# Changing a two-helix minibinder against CNL1

The surface covered by the binder is a mostly helical stretch of CNL1 (biogenesis of lysosome-related organelles complex 1 subunit CNL1) from Choiromyces venosus 120613-1. Phenylalanines, leucines and valines run along it, bordered by charged and polar side chains. The 63-residue binder lays two helices against it. All structures here are computer models, and every effect on binding is predicted from them, not measured.

Target sequence: MTRVHERKEKQPILHGSLPSARVTYRRPRSGEPTLCDLDAEINTLQADLDSKVRRFHKIMHDHYRRRRQFEAEVNKHFAEIHEQFVELNNELANGSVEADRLFVKVENMFAKVDNLLVNVHNKLAKVDTRLAEHLTPLMRNFNHREERSVHQL

Starting binder: DVLDKLKPIVKAAKGQHAKLRKNPSISEKDQIKGLKEIAKILQKAAEETEKAFEKELKKKKKK

Modelled complex:
Amino acid sequence: MTRVHERKEKQPILHGSLPSARVTYRRPRSGEPTLCDLDAEINTLQADLDSKVRRFHKIMHDHYRRRRQFEAEVNKHFAEIHEQFVELNNELANGSVEADRLFVKVENMFAKVDNLLVNVHNKLAKVDTRLAEHLTPLMRNFNHREERSVHQL
Amino acid sequence: DVLDKLKPIVKAAKGQHAKLRKNPSISEKDQIKGLKEIAKILQKAAEETEKAFEKELKKKKKK
């Protein structure tokens, strides 16, 4: 029952990248991995994973930033529509504006509400589409890499 | 879908507006009263659009 072999795998690196230009100690030019080869492979996999994690975080950060800008823009339109209804309701209650002009003002409000409905509908659809477009390439690469890693484990 | 339900409501209010404007039997006072009711319908539609928008954004945050 010796767990020491597993922990001793953390010994100092024995890279053959030294200036002496020879990898001549005990190991011939075999294809067998050394501890240095395995350490180098682990470092490469860690670097690749870190790169993908950073890219994922950037995609999500950019998504939430764009979503907040989009929410602010839409909420500005809601506030503008609200103010226009306050003015219209005051004119309707006031009685100082003739009916023919009030009919036109209400007709103009129909156009504004129609544009609001269409604009909100279209913008909601775009939020999901944009995120999917950015994530799909990342997820495809991540799944491919994960399959190879599972095989090695 | 709430937004798809609101479009027919706005369209029906447009019909009410057109009928009210074209009817010579209706006094100006009753025309203004009818316009107040139509404005309430439009304002409610805009408010329901805002609520539907906020609700959909909350769902996407939770997912």

Binder helix 1 reaches from the target's His121 past Phe110 to Phe103. Helix 2 runs back from the target's Ala99, past Phe85 and Phe78, to Arg67. Each candidate is made from and compared with the reference, the best design so far, which at first is the starting binder.

## 1. Candidate L35V

In comparison to the reference, the binder carrying L35V shows a large predicted loss of affinity. Leu35, in binder helix 2, nestles against the target's Leu102, Phe103 and Val106. With valine, the model cannot place the binder reliably. The shorter, β-branched side chain probably fails to fill this hydrophobic patch, and leucine stays.

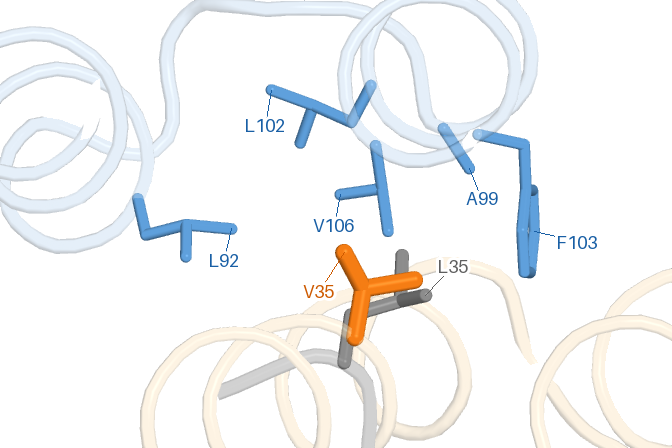
L35V near target Leu102, Phe103 and Val106, with the old side chain gray, the new one orange and target residues blue. Dashes in these pictures mark polar contacts in a single prediction; a bond that most other predictions lack is treated as absent in the text.

## 2. Candidate L20F, K36R, I38T

Together, L20F, K36R and I38T seem to hurt predicted binding badly. In the reference, binder Leu20 touches target Phe103, Lys36 lies along target Leu92, and Ile38 meets target Phe110. No dependable complex emerges. Phenylalanine may crowd its neighbor and threonine gives up nonpolar surface, but the effects cannot be separated. None is kept.

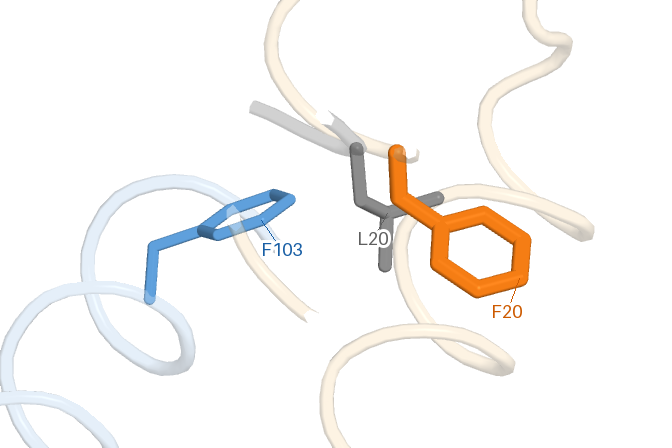
L20F beside target Phe103, with the variant overlaid on the reference pose.

## 3. Candidate R21K, Q31H, L35I

R21K, Q31H and L35I on the binder: predicted binding sharply down. All three original residues touch the target's Phe103, and binder Arg21 also forms a salt bridge with target Glu107. The variant's placement is too uncertain to read. Isoleucine is β-branched like the earlier valine, which makes it a suspect, though nothing isolates it. The set is dropped.

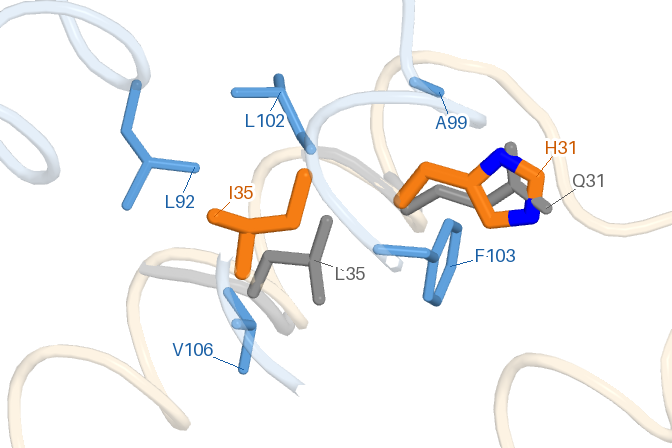
L35I and Q31H near target Leu102, Phe103 and Val106, superimposed on the reference pose.

## 4. Candidate E28M

In the E28M variant, the modelled bond with the target is weaker than in the reference. Glu28, early in binder helix 2, rests against target Ala99 and hydrogen-bonds to its backbone. Methionine only grazes that residue. Losing the polar anchor is the likely cost, so glutamate remains.

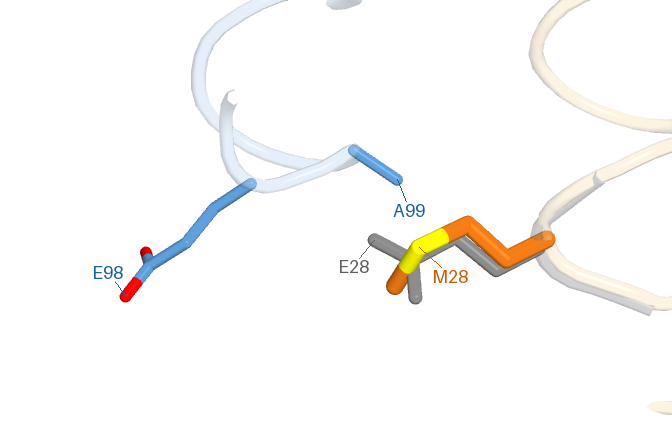
E28M next to target Glu98 and Ala99.

## 5. Candidate E56Y

With E56Y in place, the binder is expected to hold the target about as well as before. Tyrosine, late in binder helix 2, keeps glutamate's contact with target Leu124 and adds a hydrogen bond to target Asp128. Binder Lys60 now touches target Arg67, while binder Leu57 loses its backbone hydrogen bond to that arginine. These shifts may cancel, and the reference stands.

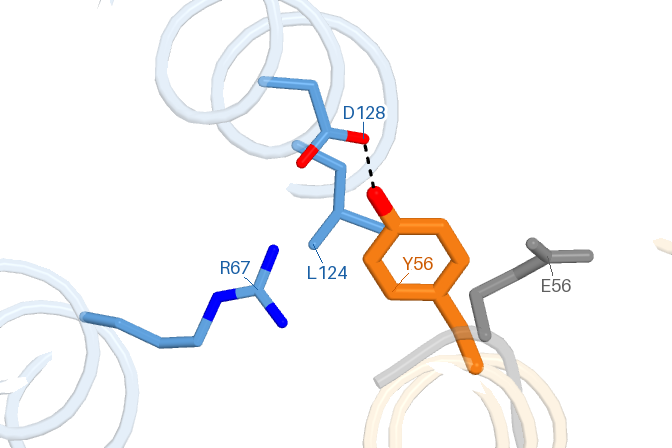
E56Y with target Arg67, Leu124 and Asp128.

## 6. Candidate R21K, Q31H, K60N

Relative to the reference, the binder carrying R21K, Q31H and K60N shows a steep drop in computed affinity. The first two alter neighbors of target Phe103. The third removes the charge that pairs binder Lys60 with target Asp128. No trustworthy pose results, this time with binder Leu35 intact, so the isoleucine of candidate 3 need not explain that loss. Nothing is carried forward.

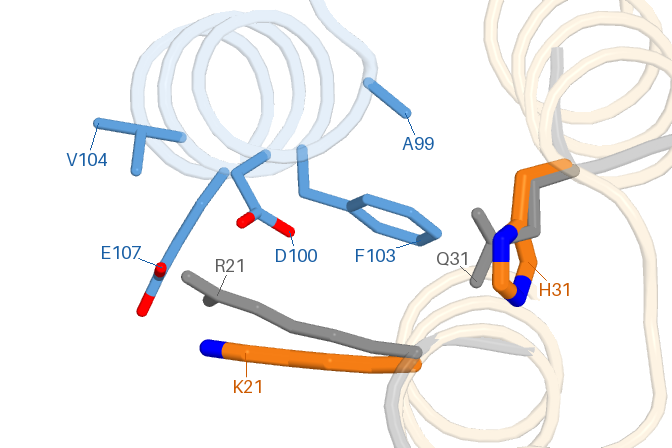
R21K and Q31H near target Phe103 and Glu107, overlaid on the reference pose.

## 7. Candidate K7R, H17N, L35Y

The combination of K7R, H17N and L35Y seems to do heavy damage to predicted binding. Binder Lys7 only brushes target Leu117, but His17, also in helix 1, hydrogen-bonds to the backbone of target Phe103 and lies against Val106, Glu107 and Phe110. Asparagine offers less surface there, and tyrosine may be too bulky at binder position 35. Without a reliable pose these remain guesses, and the changes are discarded.

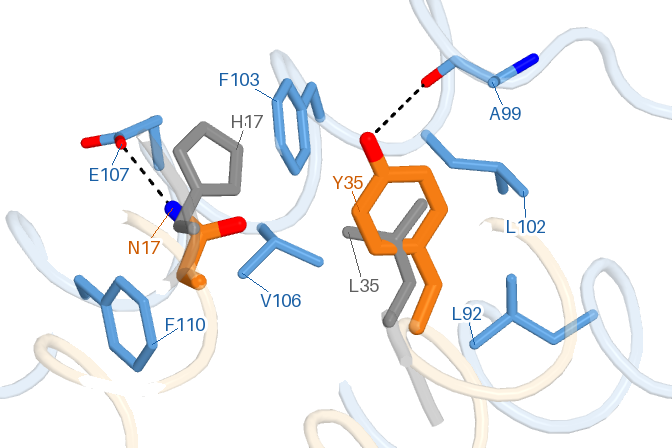
L35Y and H17N among target Leu102, Phe103, Val106, Glu107 and Phe110.

## 8. Candidate R21I

R21I on the binder: modelled binding far below the reference. Arg21, in binder helix 1, both leans on target Phe103 and pairs with target Glu107. Isoleucine is hydrophobic but short and uncharged, and the model no longer settles on a binding position. The site appears to need reach and positive charge, so arginine is retained.

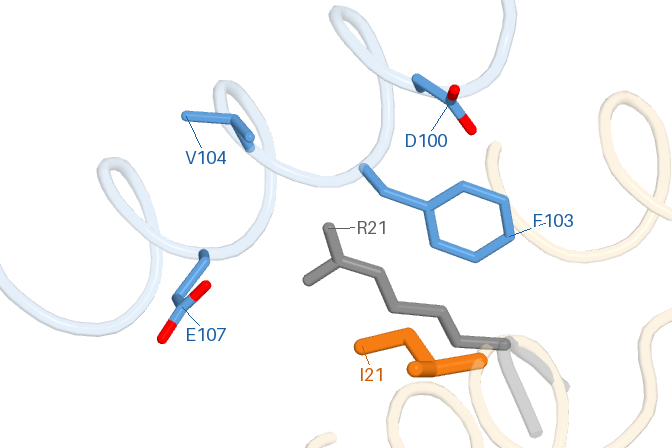
R21I facing target Asp100, Phe103, Val104 and Glu107.

## 9. Candidate Q31H, L35I, K60N

In the variant with Q31H, L35I and K60N, the predicted bond with the target is weaker. Binder His31 keeps the contact with target Phe103. Binder Ile35 still meets Leu102 and Phe103 but trades target Val106 for Ala99, while Asn60 loses lysine's bonds to target Leu124 and Asp128. Binder Ile32 also gains target Ala99, and Thr49 loses target Val120. Poorer filling near Val106 is plausible but unproven. The reference is unchanged.

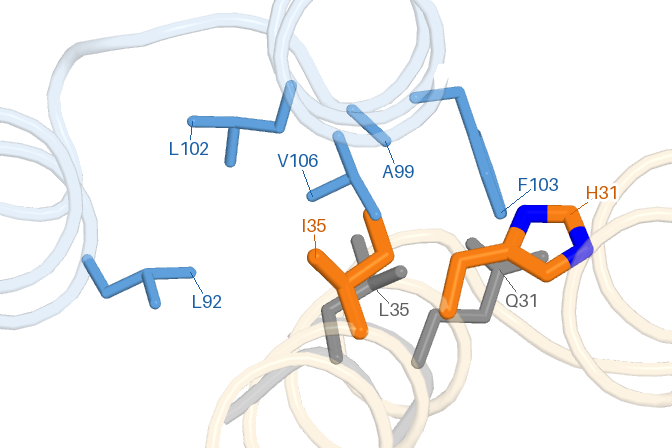
L35I and Q31H beside target Ala99, Leu102, Phe103 and Val106.

## 10. Candidate H17L, R21K, K60N

With H17L, R21K and K60N in place, predicted binding is much the same. Binder Leu17 covers the same target residues as histidine, without the backbone hydrogen bond. Binder Lys21 preserves the salt bridge to target Glu107, and Asn60 moves against target Arg67. Nonpolar contact at position 17 may make up for the lost bond, though the changes could mask one another. They are not adopted.

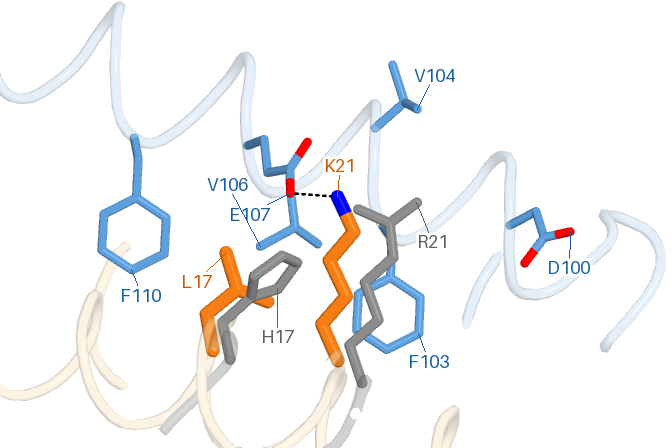
H17L and R21K near target Phe103, Val106, Glu107 and Phe110.

## 11. Candidate Q43W, F53Y, E56L

Against the reference, the binder carrying Q43W, F53Y and E56L shows a major loss of predicted affinity. Binder Gln43 lies on target Phe85 and hydrogen-bonds to Asn89. Binder Phe53 sits among target Val74, Phe78, Val120 and Leu124, the last also touched by binder Glu56. The variant has no credible pose. Tryptophan's bulk or a buried tyrosine hydroxyl could be responsible, and the set is left behind.

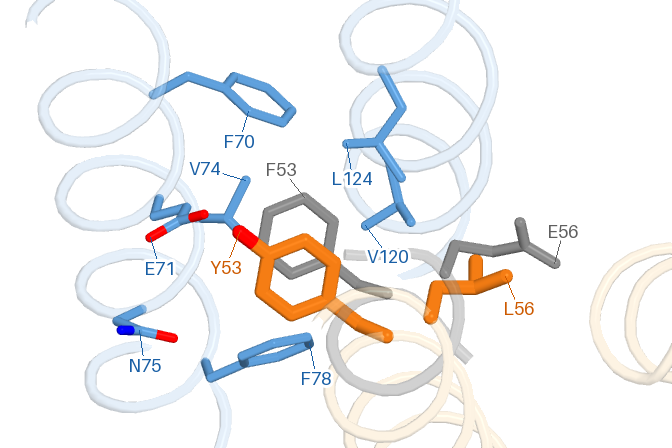
F53Y and E56L near target Val74, Phe78, Val120 and Leu124.

## 12. Candidate A13I

The A13I change seems to help predicted binding. Position 13, in binder helix 1, touches target Phe110 both before and after. No new partner appears, so the gain probably comes from a larger hydrophobic side chain covering more of the ring. This candidate becomes the reference.

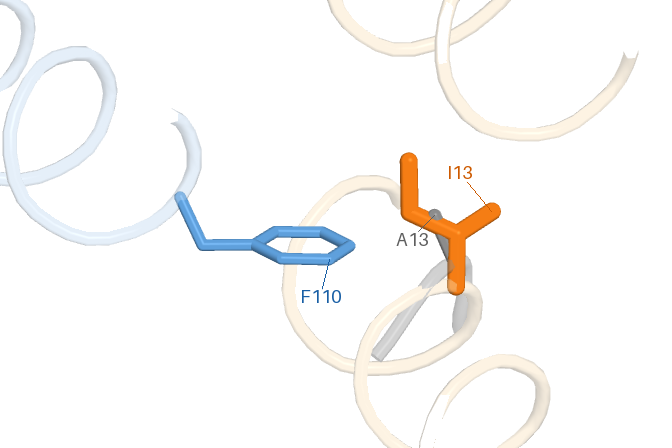
A13I against target Phe110.

## 13. Candidate K14M, Q43W, L57Q

K14M, Q43W and L57Q on the binder: computed binding strongly down against the new reference. Methionine cannot reproduce binder Lys14's salt bridge with target Asp114. Tryptophan again replaces the partner of target Asn89, and glutamine puts a polar group where binder Leu57 meets target Glu71. The pose is too doubtful to assign blame, and the reference holds.

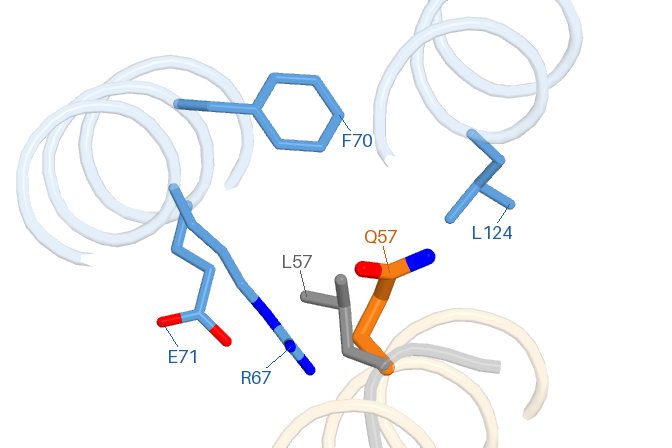
L57Q near target Arg67, Phe70 and Glu71, laid over the reference pose.

## 14. Candidate R21K

In the R21K variant, the bond with the target is predicted to be weaker. Lysine still touches target Phe103, but the salt bridge to Glu107 disappears, and distant binder Thr49 loses target Phe78. Lysine did make that bridge in candidate 10, so it seems capable of the pairing but less dependable than the longer arginine. Arg21 stays.

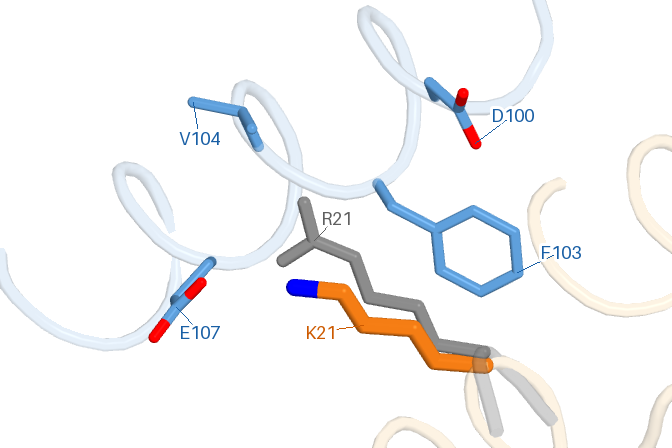
R21K opposite target Asp100, Phe103, Val104 and Glu107.

## 15. Candidate K61G

With K61G in place, the modelled binder plausibly holds the target about the same. Lys61, near the end of binder helix 2, lies against target Arg67, whereas glycine scarcely reaches it. Contact between two positive residues may have been worth little. The reference keeps its lysine.

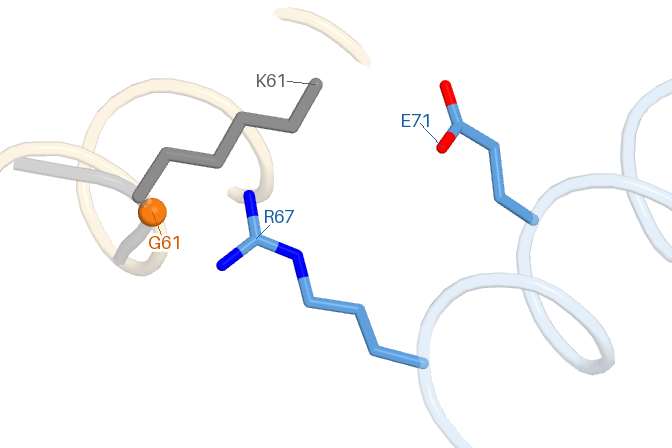
K61G near target Arg67 and Glu71.

## 16. Candidate L57Q

In comparison to the reference, the binder carrying L57Q shows a severe predicted loss of affinity. In the starting model, binder Leu57 rests on target Glu71 and makes a backbone hydrogen bond to Arg67. Glutamine has the same backbone, yet the complex becomes unreliable, which suggests that leucine's nonpolar side chain is what matters. This change alone could account for candidate 13, and it is rejected.

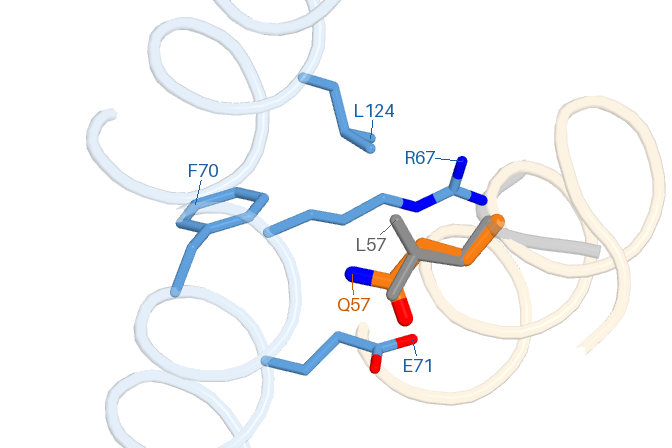
L57Q with target Arg67, Phe70, Glu71 and Leu124, superimposed on the reference pose.

## 17. Candidate L20I, Q31L, L57E

L20I, Q31L and L57E together seem to hurt predicted binding greatly. The first two reshape the binder's contact with target Phe103, and the third brings a negative charge beside target Glu71. The model finds no convincing arrangement. The result fits a need for a nonpolar residue at binder position 57, although the other changes may contribute. None is taken up.

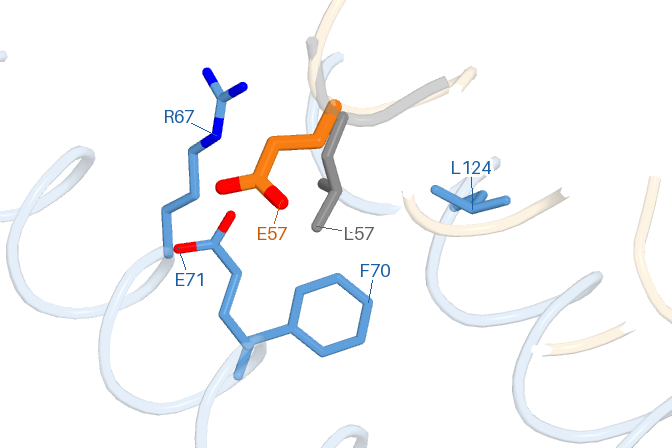
L57E near target Arg67, Phe70 and Glu71, overlaid on the reference pose.

## 18. Candidate I13L, Q31H, A46V

I13L, Q31H and A46V on the binder: predicted binding up. Binder Leu13 stays on target Phe110, and His31 on target Phe103. Midway along helix 2, Ala46 only skimmed the target, whereas valine fits against its Phe78, Phe85 and Val113.

Elsewhere, binder Leu3 gains target Leu117 and Val120, and Ile32 gains target Ala99. Binder Val10, Leu42 and Thr49 lose target Phe110, Met109 and Phe78, respectively. Filling the hollow at position 46 is an appealing explanation, but no candidate tests it alone. All three changes enter the reference.

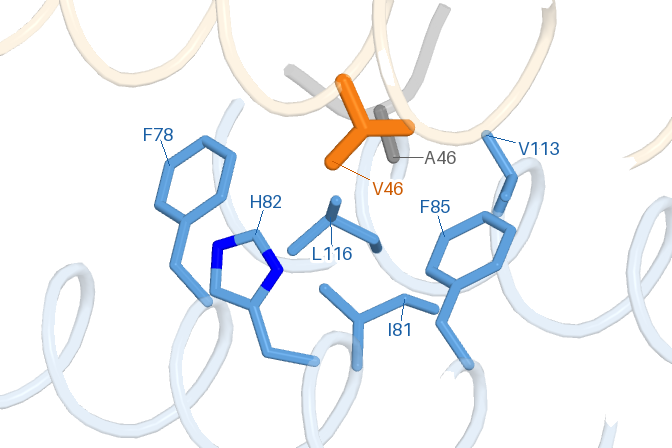
A46V among target Phe78, Ile81, Phe85, Val113 and Leu116.

## 19. Candidate K60N

In the K60N variant, the computed bond with the target is about as strong as in the reference. In this reference, binder Lys60 sits near the like-charged target Arg67. Asparagine removes that charge but makes almost no contact, so this position appears to contribute little either way. Lysine stays.

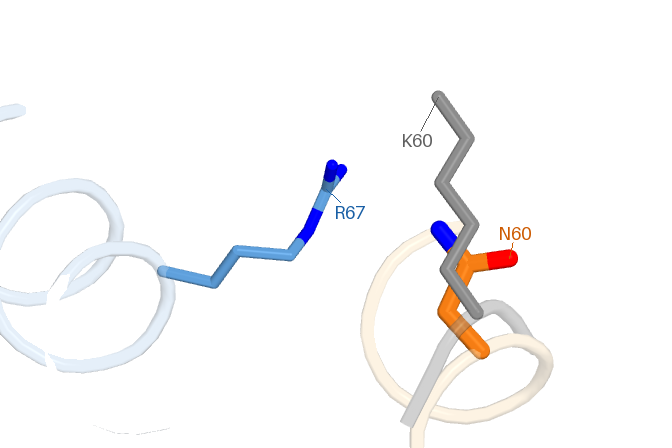
K60N beside target Arg67.

## The resulting design

Candidate 18 is the best design overall. It differs from the start by A13L, Q31H and A46V, has a confidently modelled interface, and is predicted to bind far better.

Final binder: DVLDKLKPIVKALKGQHAKLRKNPSISEKDHIKGLKEIAKILQKAVEETEKAFEKELKKKKKK

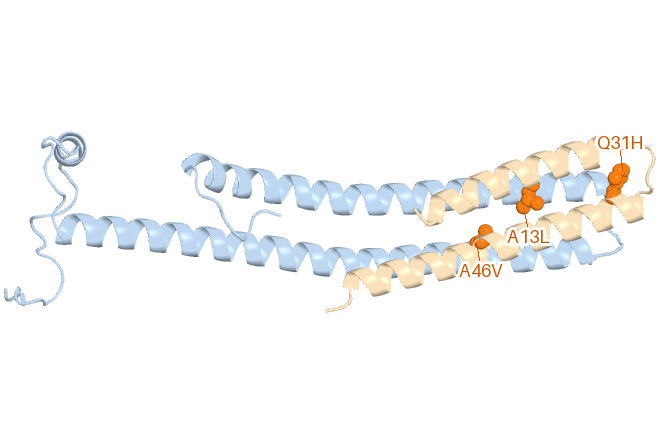
The whole final complex, with the target pale blue, the binder pale orange and side chains that differ from the start as orange spheres.

## What this target wants from a binder

The predictions favor close hydrophobic coverage of the target's phenylalanines. Binder position 35 does best as leucine, against target Leu102, Phe103 and Val106. Position 13 prefers a larger aliphatic residue to alanine over target Phe110, and position 57 favors leucine beside target Glu71. Valine at 46 fits between target Phe78 and Phe85, though its benefit is seen only alongside other changes.

Among polar residues, the models favor arginine at binder position 21 for target Glu107 and glutamate at 28 for the backbone of target Ala99. Binder Lys14 and Gln43 also pair with target Asp114 and Asn89, but neither is changed alone. Positions 56, 60 and 61 tolerate the substitutions tried.

The predictions argue against shortening Leu35, making position 57 polar, or replacing Arg21 or Glu28 with hydrophobic residues. Even lysine for Arg21 carries a predicted cost when made alone.